# Nanobody edits against a bacterial DUF3846 domain-containing protein

The nanobody covers a patch of this bacterial DUF3846 domain-containing protein made of strand edges, a short helical stretch and neighboring loops, where hydrophobic side chains lie among charged ones. All structures and binding effects described here come from computation rather than measurement.

Target sequence: MKEFEVTITETLQKSITVEAATREEAQAMVEEMWDKGDVVLDADHFVGAEFSCNDGQEIEADKPIEVLLVEPGQYARMTTIGSSLEDIQKVVGGYIQEAPFFRDPVTLVCNEEGKISGLPLNRAIRDDDGKIIDVVAGTFFICGAEGDHFSSIPKELQKKYEEKFKKPEAFLKMGRSIMAIPTEPTAANPKPDRKAPGMEL

Starting nanobody: QVQLVETGGGLVQPGGSLKLSCAASGSIFIIDFMGWYRQAPGKQRELVATMDNEGVTLSEDSVKGRFTISRDNAKNTVYLQMNSLKPEDTAVYYCNADSVSELFEDYWGQGTQVTVSS

Numbering is sequential along each chain, not by an antibody scheme. Edits are always to the binder, and each candidate is built on and compared with the running best, initially the starting nanobody.

## Phe33Trp/Glu54Leu

Phe33Trp/Glu54Leu sharply reduces predicted binding. In CDR1, Phe33 lies against the target's Phe171, Leu172, Lys173 and Ile178, while Glu54 in CDR2 only grazes target Lys191. The candidate has no reliable modelled pose. Tryptophan may be too bulky here, but the paired edits cannot be separated.

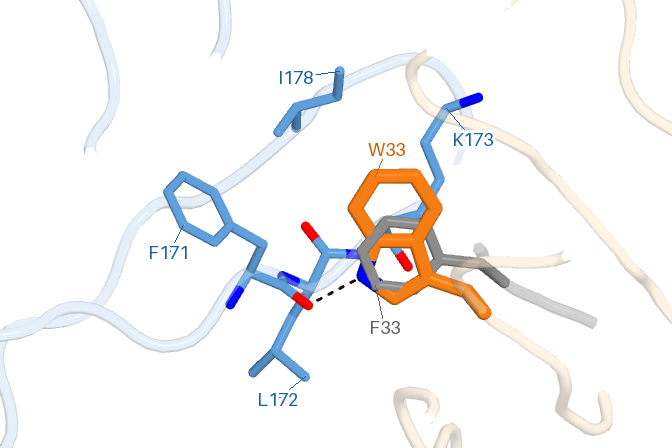
Phe33Trp beside target Phe171, Leu172, Lys173 and Ile178, with the old side chain gray, the new one orange and target residues blue. In every panel, a dashed line is a polar contact in that particular model; only those that persist from model to model count as bonds in the text.

## Phe33Tyr/Asp106Glu

The calculation disfavors Phe33Tyr/Asp106Glu. Tyrosine adds a hydroxyl to the ring, and glutamate lengthens a CDR3 side chain that forms salt bridges with target Lys173 and Arg176. Again no dependable pose emerges, and either edit could be responsible.

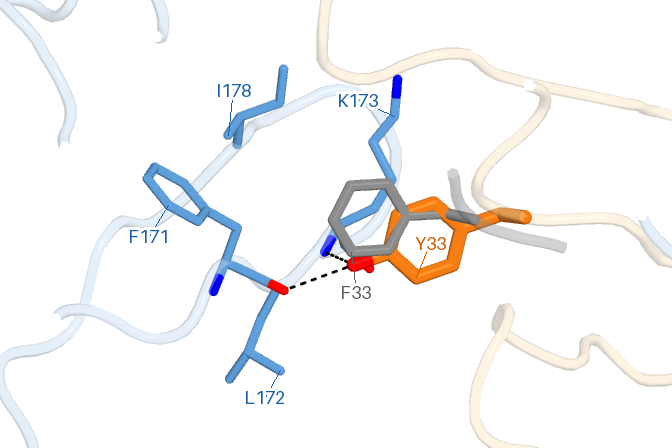
Phe33Tyr with target Phe171, Leu172, Lys173 and Ile178.

## Asp52Asn/Ser101Ala

With Asp52Asn/Ser101Ala, predicted binding is greatly improved. Asp52 in CDR2 hardly reaches target Phe171, whereas Asn52 hydrogen-bonds to its backbone and rests against Leu172. In CDR3, Ala101 keeps serine's contact with target Lys115.

The pose shifts: binder Thr50 gains a hydrogen bond to the target's Lys173 backbone and Val56 meets Leu172, while binder Phe29, Asn96 and Leu103 lose contacts. An amide can donate a hydrogen bond where a carboxylate cannot, which may suit this strand edge, though neither edit is tested alone. Both enter the running best.

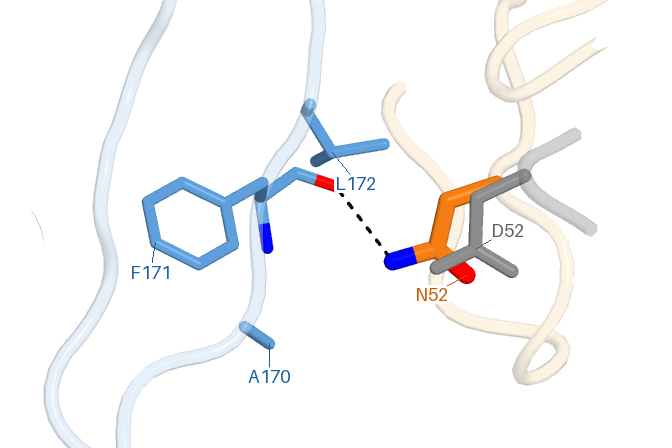
Asp52Asn with target Ala170, Phe171 and Leu172.

## Val100Leu

Val100Leu leaves predicted binding unchanged. The longer CDR3 side chain still touches target Leu121 and Val135 but leaves Lys115, and binder Ala101 picks up target Ile116. Either aliphatic residue appears to suit this hydrophobic spot, and Val100 stays.

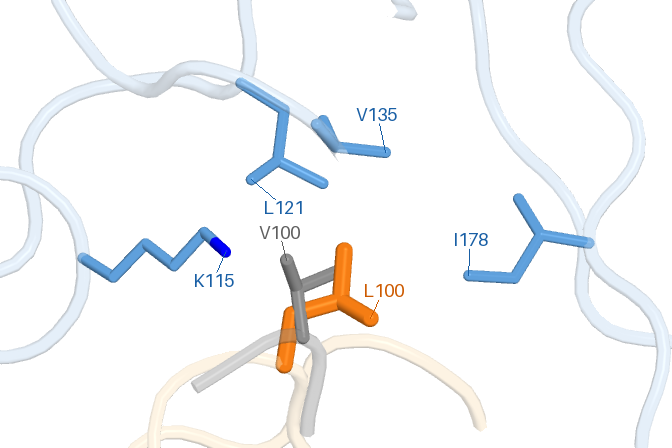
Val100Leu among target Lys115, Leu121, Val135 and Ile178.

## Asp98Ala

Asp98Ala is predicted to be helpful and is carried forward. This CDR3 edit gives up a salt bridge with target Lys173 but still packs against the lysine. Binder Asp106 now pairs with Lys173, and Leu103 regains target Asp134. Perhaps a single acidic partner serves the lysine, making the aspartate at 98 dispensable.

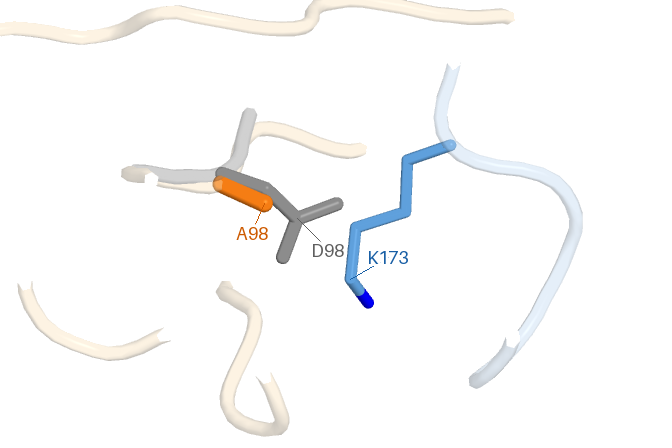
Asp98Ala next to target Lys173.

## Asn53Asp

Asn53Asp is predicted to be harmless, but brings no gain. In CDR2, Asn53 only brushes target Arg194; aspartate settles against it without forming a salt bridge. Meanwhile the bridge from binder Asp106 to target Lys173 disappears. Asn53 is retained.

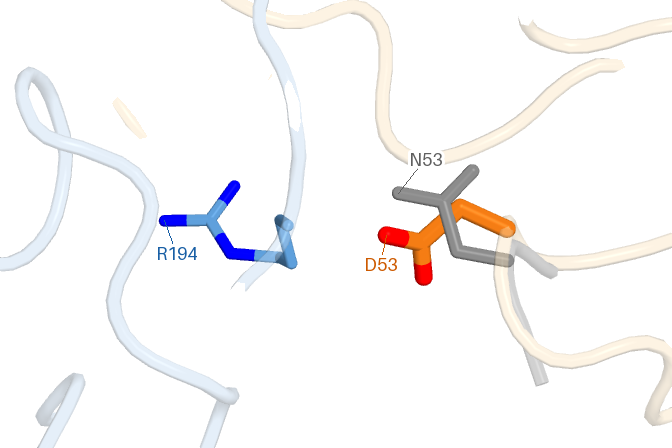
Asn53Asp next to target Arg194.

## Ile30Lys

Predicted binding is reduced by Ile30Lys. Ile30 in CDR1 contacts target Gly118, Arg194 and Lys195, whereas lysine keeps only Gly118, adding a hydrogen bond to its backbone. Binder Asp32 also loses its salt bridge with Arg194, and Asn52 its packing against Leu172. A positive charge is plausibly unwelcome beside these basic target residues.

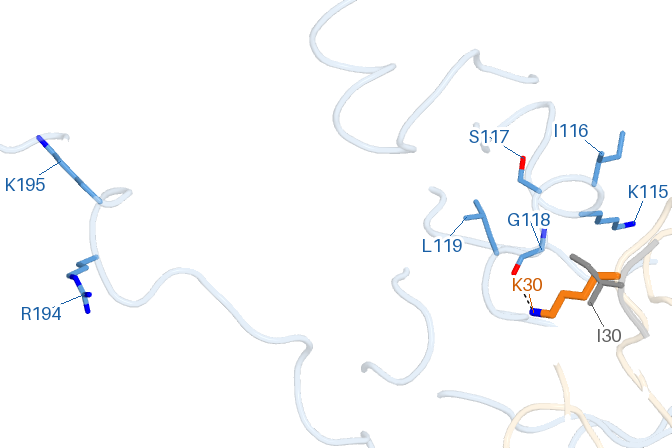
Ile30Lys near target Lys115 through Leu119, Arg194 and Lys195.

## Ala98Leu/Leu103Arg

Ala98Leu/Leu103Arg is strongly disfavored by the calculation. Leu98 reaches target Ile178 as well as Lys173, but Arg103 finds no stable partner where leucine lay against Asp134 and Ile178. Binder Phe104 moves onto target Asp134 and Val135, and Val100 loses Val135. Crowding at 98 or lost hydrophobic packing at 103 could each explain the result.

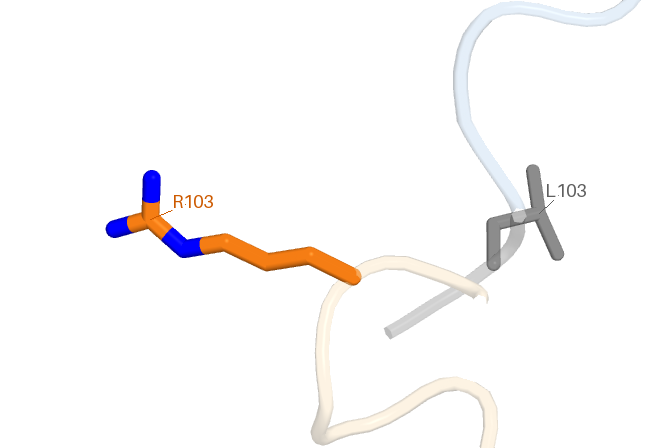
Leu103Arg, with the old binder superposed on the new pose and no target residue near enough to draw.

## Glu105Tyr

Glu105Tyr makes no difference to predicted binding. Glu105 in CDR3 scarcely touches target Lys173, and tyrosine makes no lasting contact. The position seems to lie outside the working interface, so glutamate stays.

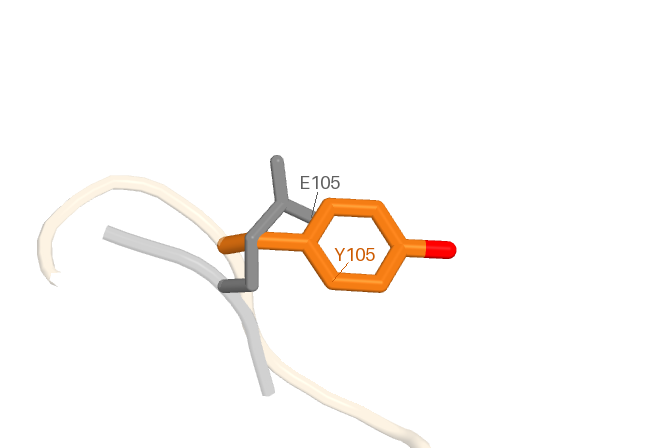
Glu105Tyr, with no target residue near enough to draw.

## Asp32Asn/Thr57Ser

The calculation favors Asp32Asn/Thr57Ser, which becomes the running best. In CDR1, position 32 trades its salt bridge with target Arg194 for packing against Leu121. In CDR2, Thr57 only skims target Leu172, whereas Ser57 makes backbone-to-backbone hydrogen bonds with Met199 and Leu201 in the target's C-terminal tail.

As the pose shifts, binder Gly55 also pairs with the Met199 backbone, Glu54 hydrogen-bonds to the Leu121 backbone, and Val56 reaches Ala170. Binder Ile30 lets go of Arg194 and Lys195. Pairing with the tail may outweigh the lost salt bridge, but the credit cannot be assigned to one edit.

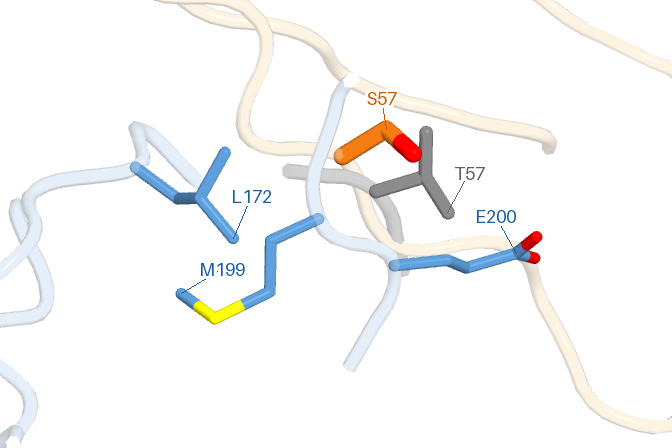
Thr57Ser with target Leu172, Met199 and Glu200.

## Ser57Tyr

Predicted binding holds steady with Ser57Tyr. Tyrosine preserves the backbone pairing and adds packing against target Gly198, Met199 and Glu200, while binder Leu58 loses Leu201. The position evidently has room for a large side chain, suggesting that its backbone does the main work. Ser57 is kept.

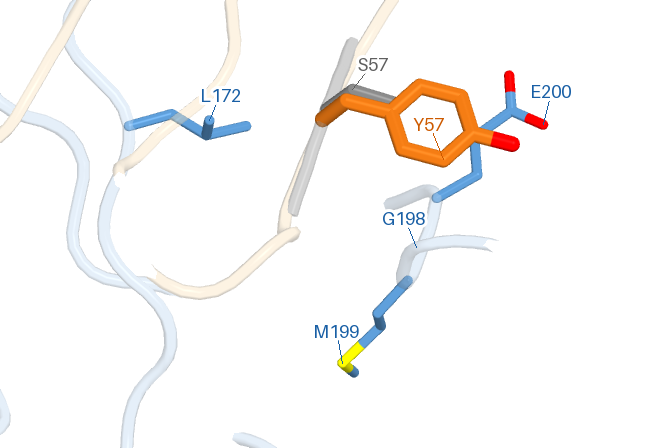
Ser57Tyr with target Leu172, Gly198, Met199 and Glu200.

## Phe33Leu

Phe33Leu is predicted to be harmful. Leucine touches the same target residues as phenylalanine: Phe171, Leu172, Lys173 and Ile178. However, binder Gly55, Val56 and Ser57 lose their contacts with target Met199. The local contacts do not explain this; the flat ring may fill the site in a way that keeps CDR2 aligned with the tail.

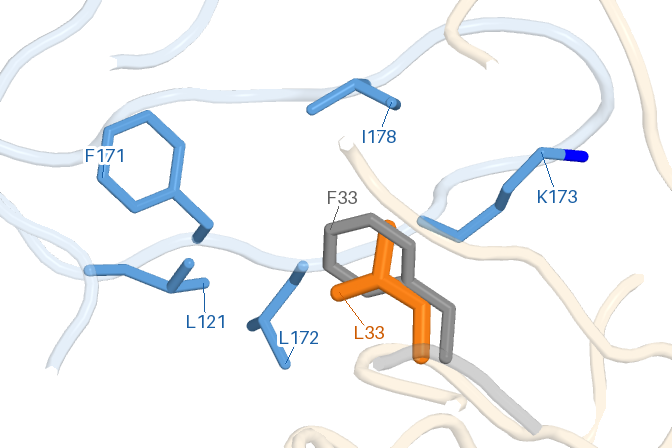
Phe33Leu among target Leu121, Phe171, Leu172, Lys173 and Ile178.

## Asn52Leu

Asn52Leu causes a large drop in predicted binding. Leucine lies against target Leu172 but cannot make asparagine's hydrogen bond to the Phe171 backbone. The pose moves, binder Thr50 loses its bond to the Lys173 backbone, and Tyr37 and Leu103 bond to that lysine instead. As a lone edit, this supports the inference that the Asn52 amide helps position the binder on the strand.

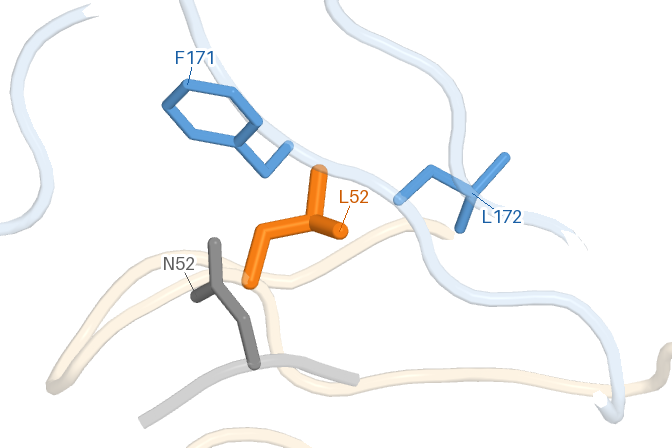
Asn52Leu with target Phe171 and Leu172.

## Ile30Val/Leu58Phe

Ile30Val/Leu58Phe is neutral in the calculation and is not adopted. Valine keeps the contact with target Gly118. In CDR2, Leu58 touches target Leu172, Met174 and Leu201, but phenylalanine retains only Met174. Binder Gly55 and Val56 also lose contacts with the tail, so apparently not every contact there is essential.

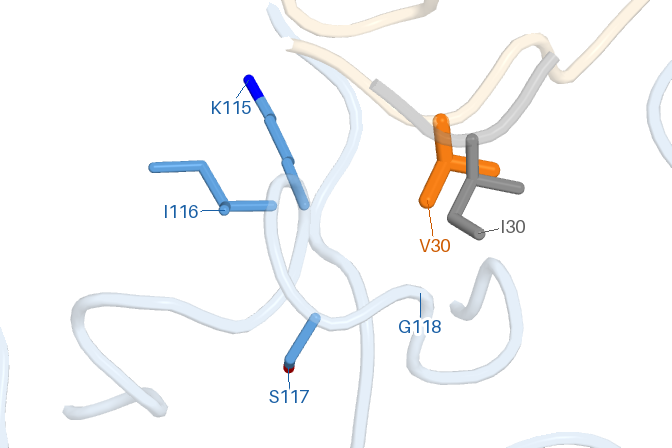
Ile30Val near target Lys115, Ile116, Ser117 and Gly118.

## Phe29Ser/Glu54Val

Predicted binding falls with Phe29Ser/Glu54Val. Phe29 in CDR1 rests on target Ile116 and Glu54 hydrogen-bonds to the Leu121 backbone, but neither replacement holds a contact. Binder Ser57 also loses its pairing with Met199 and Leu201. The loss of hydrophobic cover, of the polar bond, or of both may be the cause.

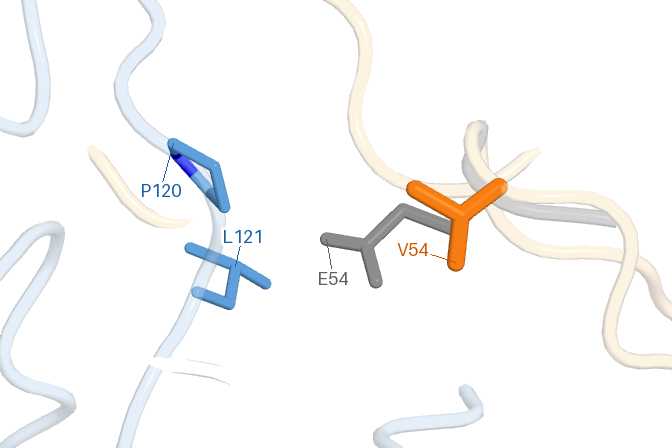
Glu54Val near target Pro120 and Leu121.

## Asn52Leu/Ser57Thr

Asn52Leu/Ser57Thr is predicted to be very harmful. Leu52 only grazes target Ala170 and Phe171, and Thr57 has no steady partner. In the shifted pose, binder Asn53 takes over the bond to the Phe171 backbone, while Thr50 and Glu54 lose their bonds to the target backbone. Asn52Leu alone already carries a large predicted penalty, so threonine's share is unclear.

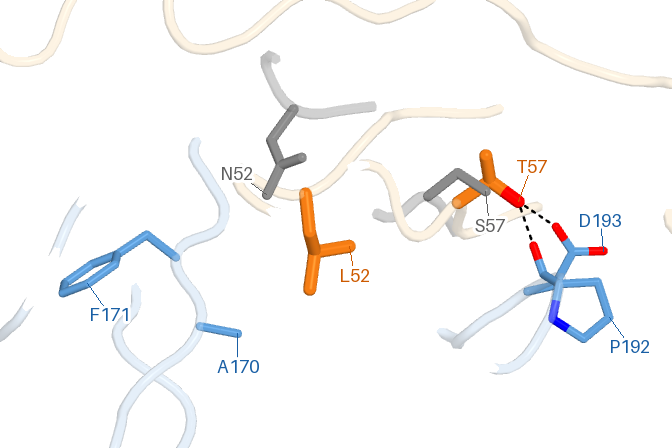
Asn52Leu/Ser57Thr with target Ala170, Phe171, Pro192 and Asp193, the old binder superposed on the new pose.

## The overall best design

The best design carries Asp32Asn/Asp52Asn/Thr57Ser/Asp98Ala/Ser101Ala. Its predicted binding is greatly improved over the start, and its interface is modelled with confidence.

Final nanobody: QVQLVETGGGLVQPGGSLKLSCAASGSIFIINFMGWYRQAPGKQRELVATMNNEGVSLSEDSVKGRFTISRDNAKNTVYLQMNSLKPEDTAVYYCNAASVAELFEDYWGQGTQVTVSS

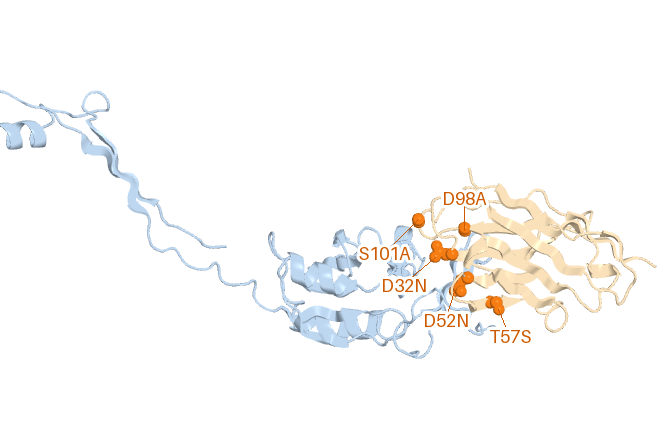
The whole final complex, with the target pale blue, the binder pale orange and side chains that differ from the start as orange spheres.

## What this target wants from a binder

The predictions favor a binder anchored along the target strand from Ala170 to Met174. They prefer phenylalanine at binder position 33, against Phe171, Leu172, Lys173 and Ile178, and a neutral amide at 52, bonded to the Phe171 backbone. Binder Thr50 and framework Tyr37 add hydrogen bonds to the backbones of Lys173 and Gly175, and framework Leu47 covers Met174, though none of these three is varied.

In the favored pose, the backbone of binder residues 55 and 57 pairs with the target's tail, with serine or tyrosine acceptable at 57. Binder Val56 and Leu58 supply hydrophobic packing beside it, while Asn32 and Glu54 meet target Leu121.

Elsewhere, the calculation favors small, neutral alanine at 98, with Asp106 pairing with target Lys173, and accepts valine or leucine at 100. The best design also keeps hydrophobic side chains at 29, 30 and 103. The edits at 53 and 105 offer no predicted gain.

The predictions argue against leucine at 33 or 52 and lysine at 30. Larger aromatics at 33, glutamate at 106, leucine at 98, arginine at 103, serine at 29 and aliphatic residues at 54 are suspect, but appear only in disfavored pairs. Overall, the modelled interface seems to depend more on well-fitted packing and hydrogen bonds to the target's backbone than on additional salt bridges.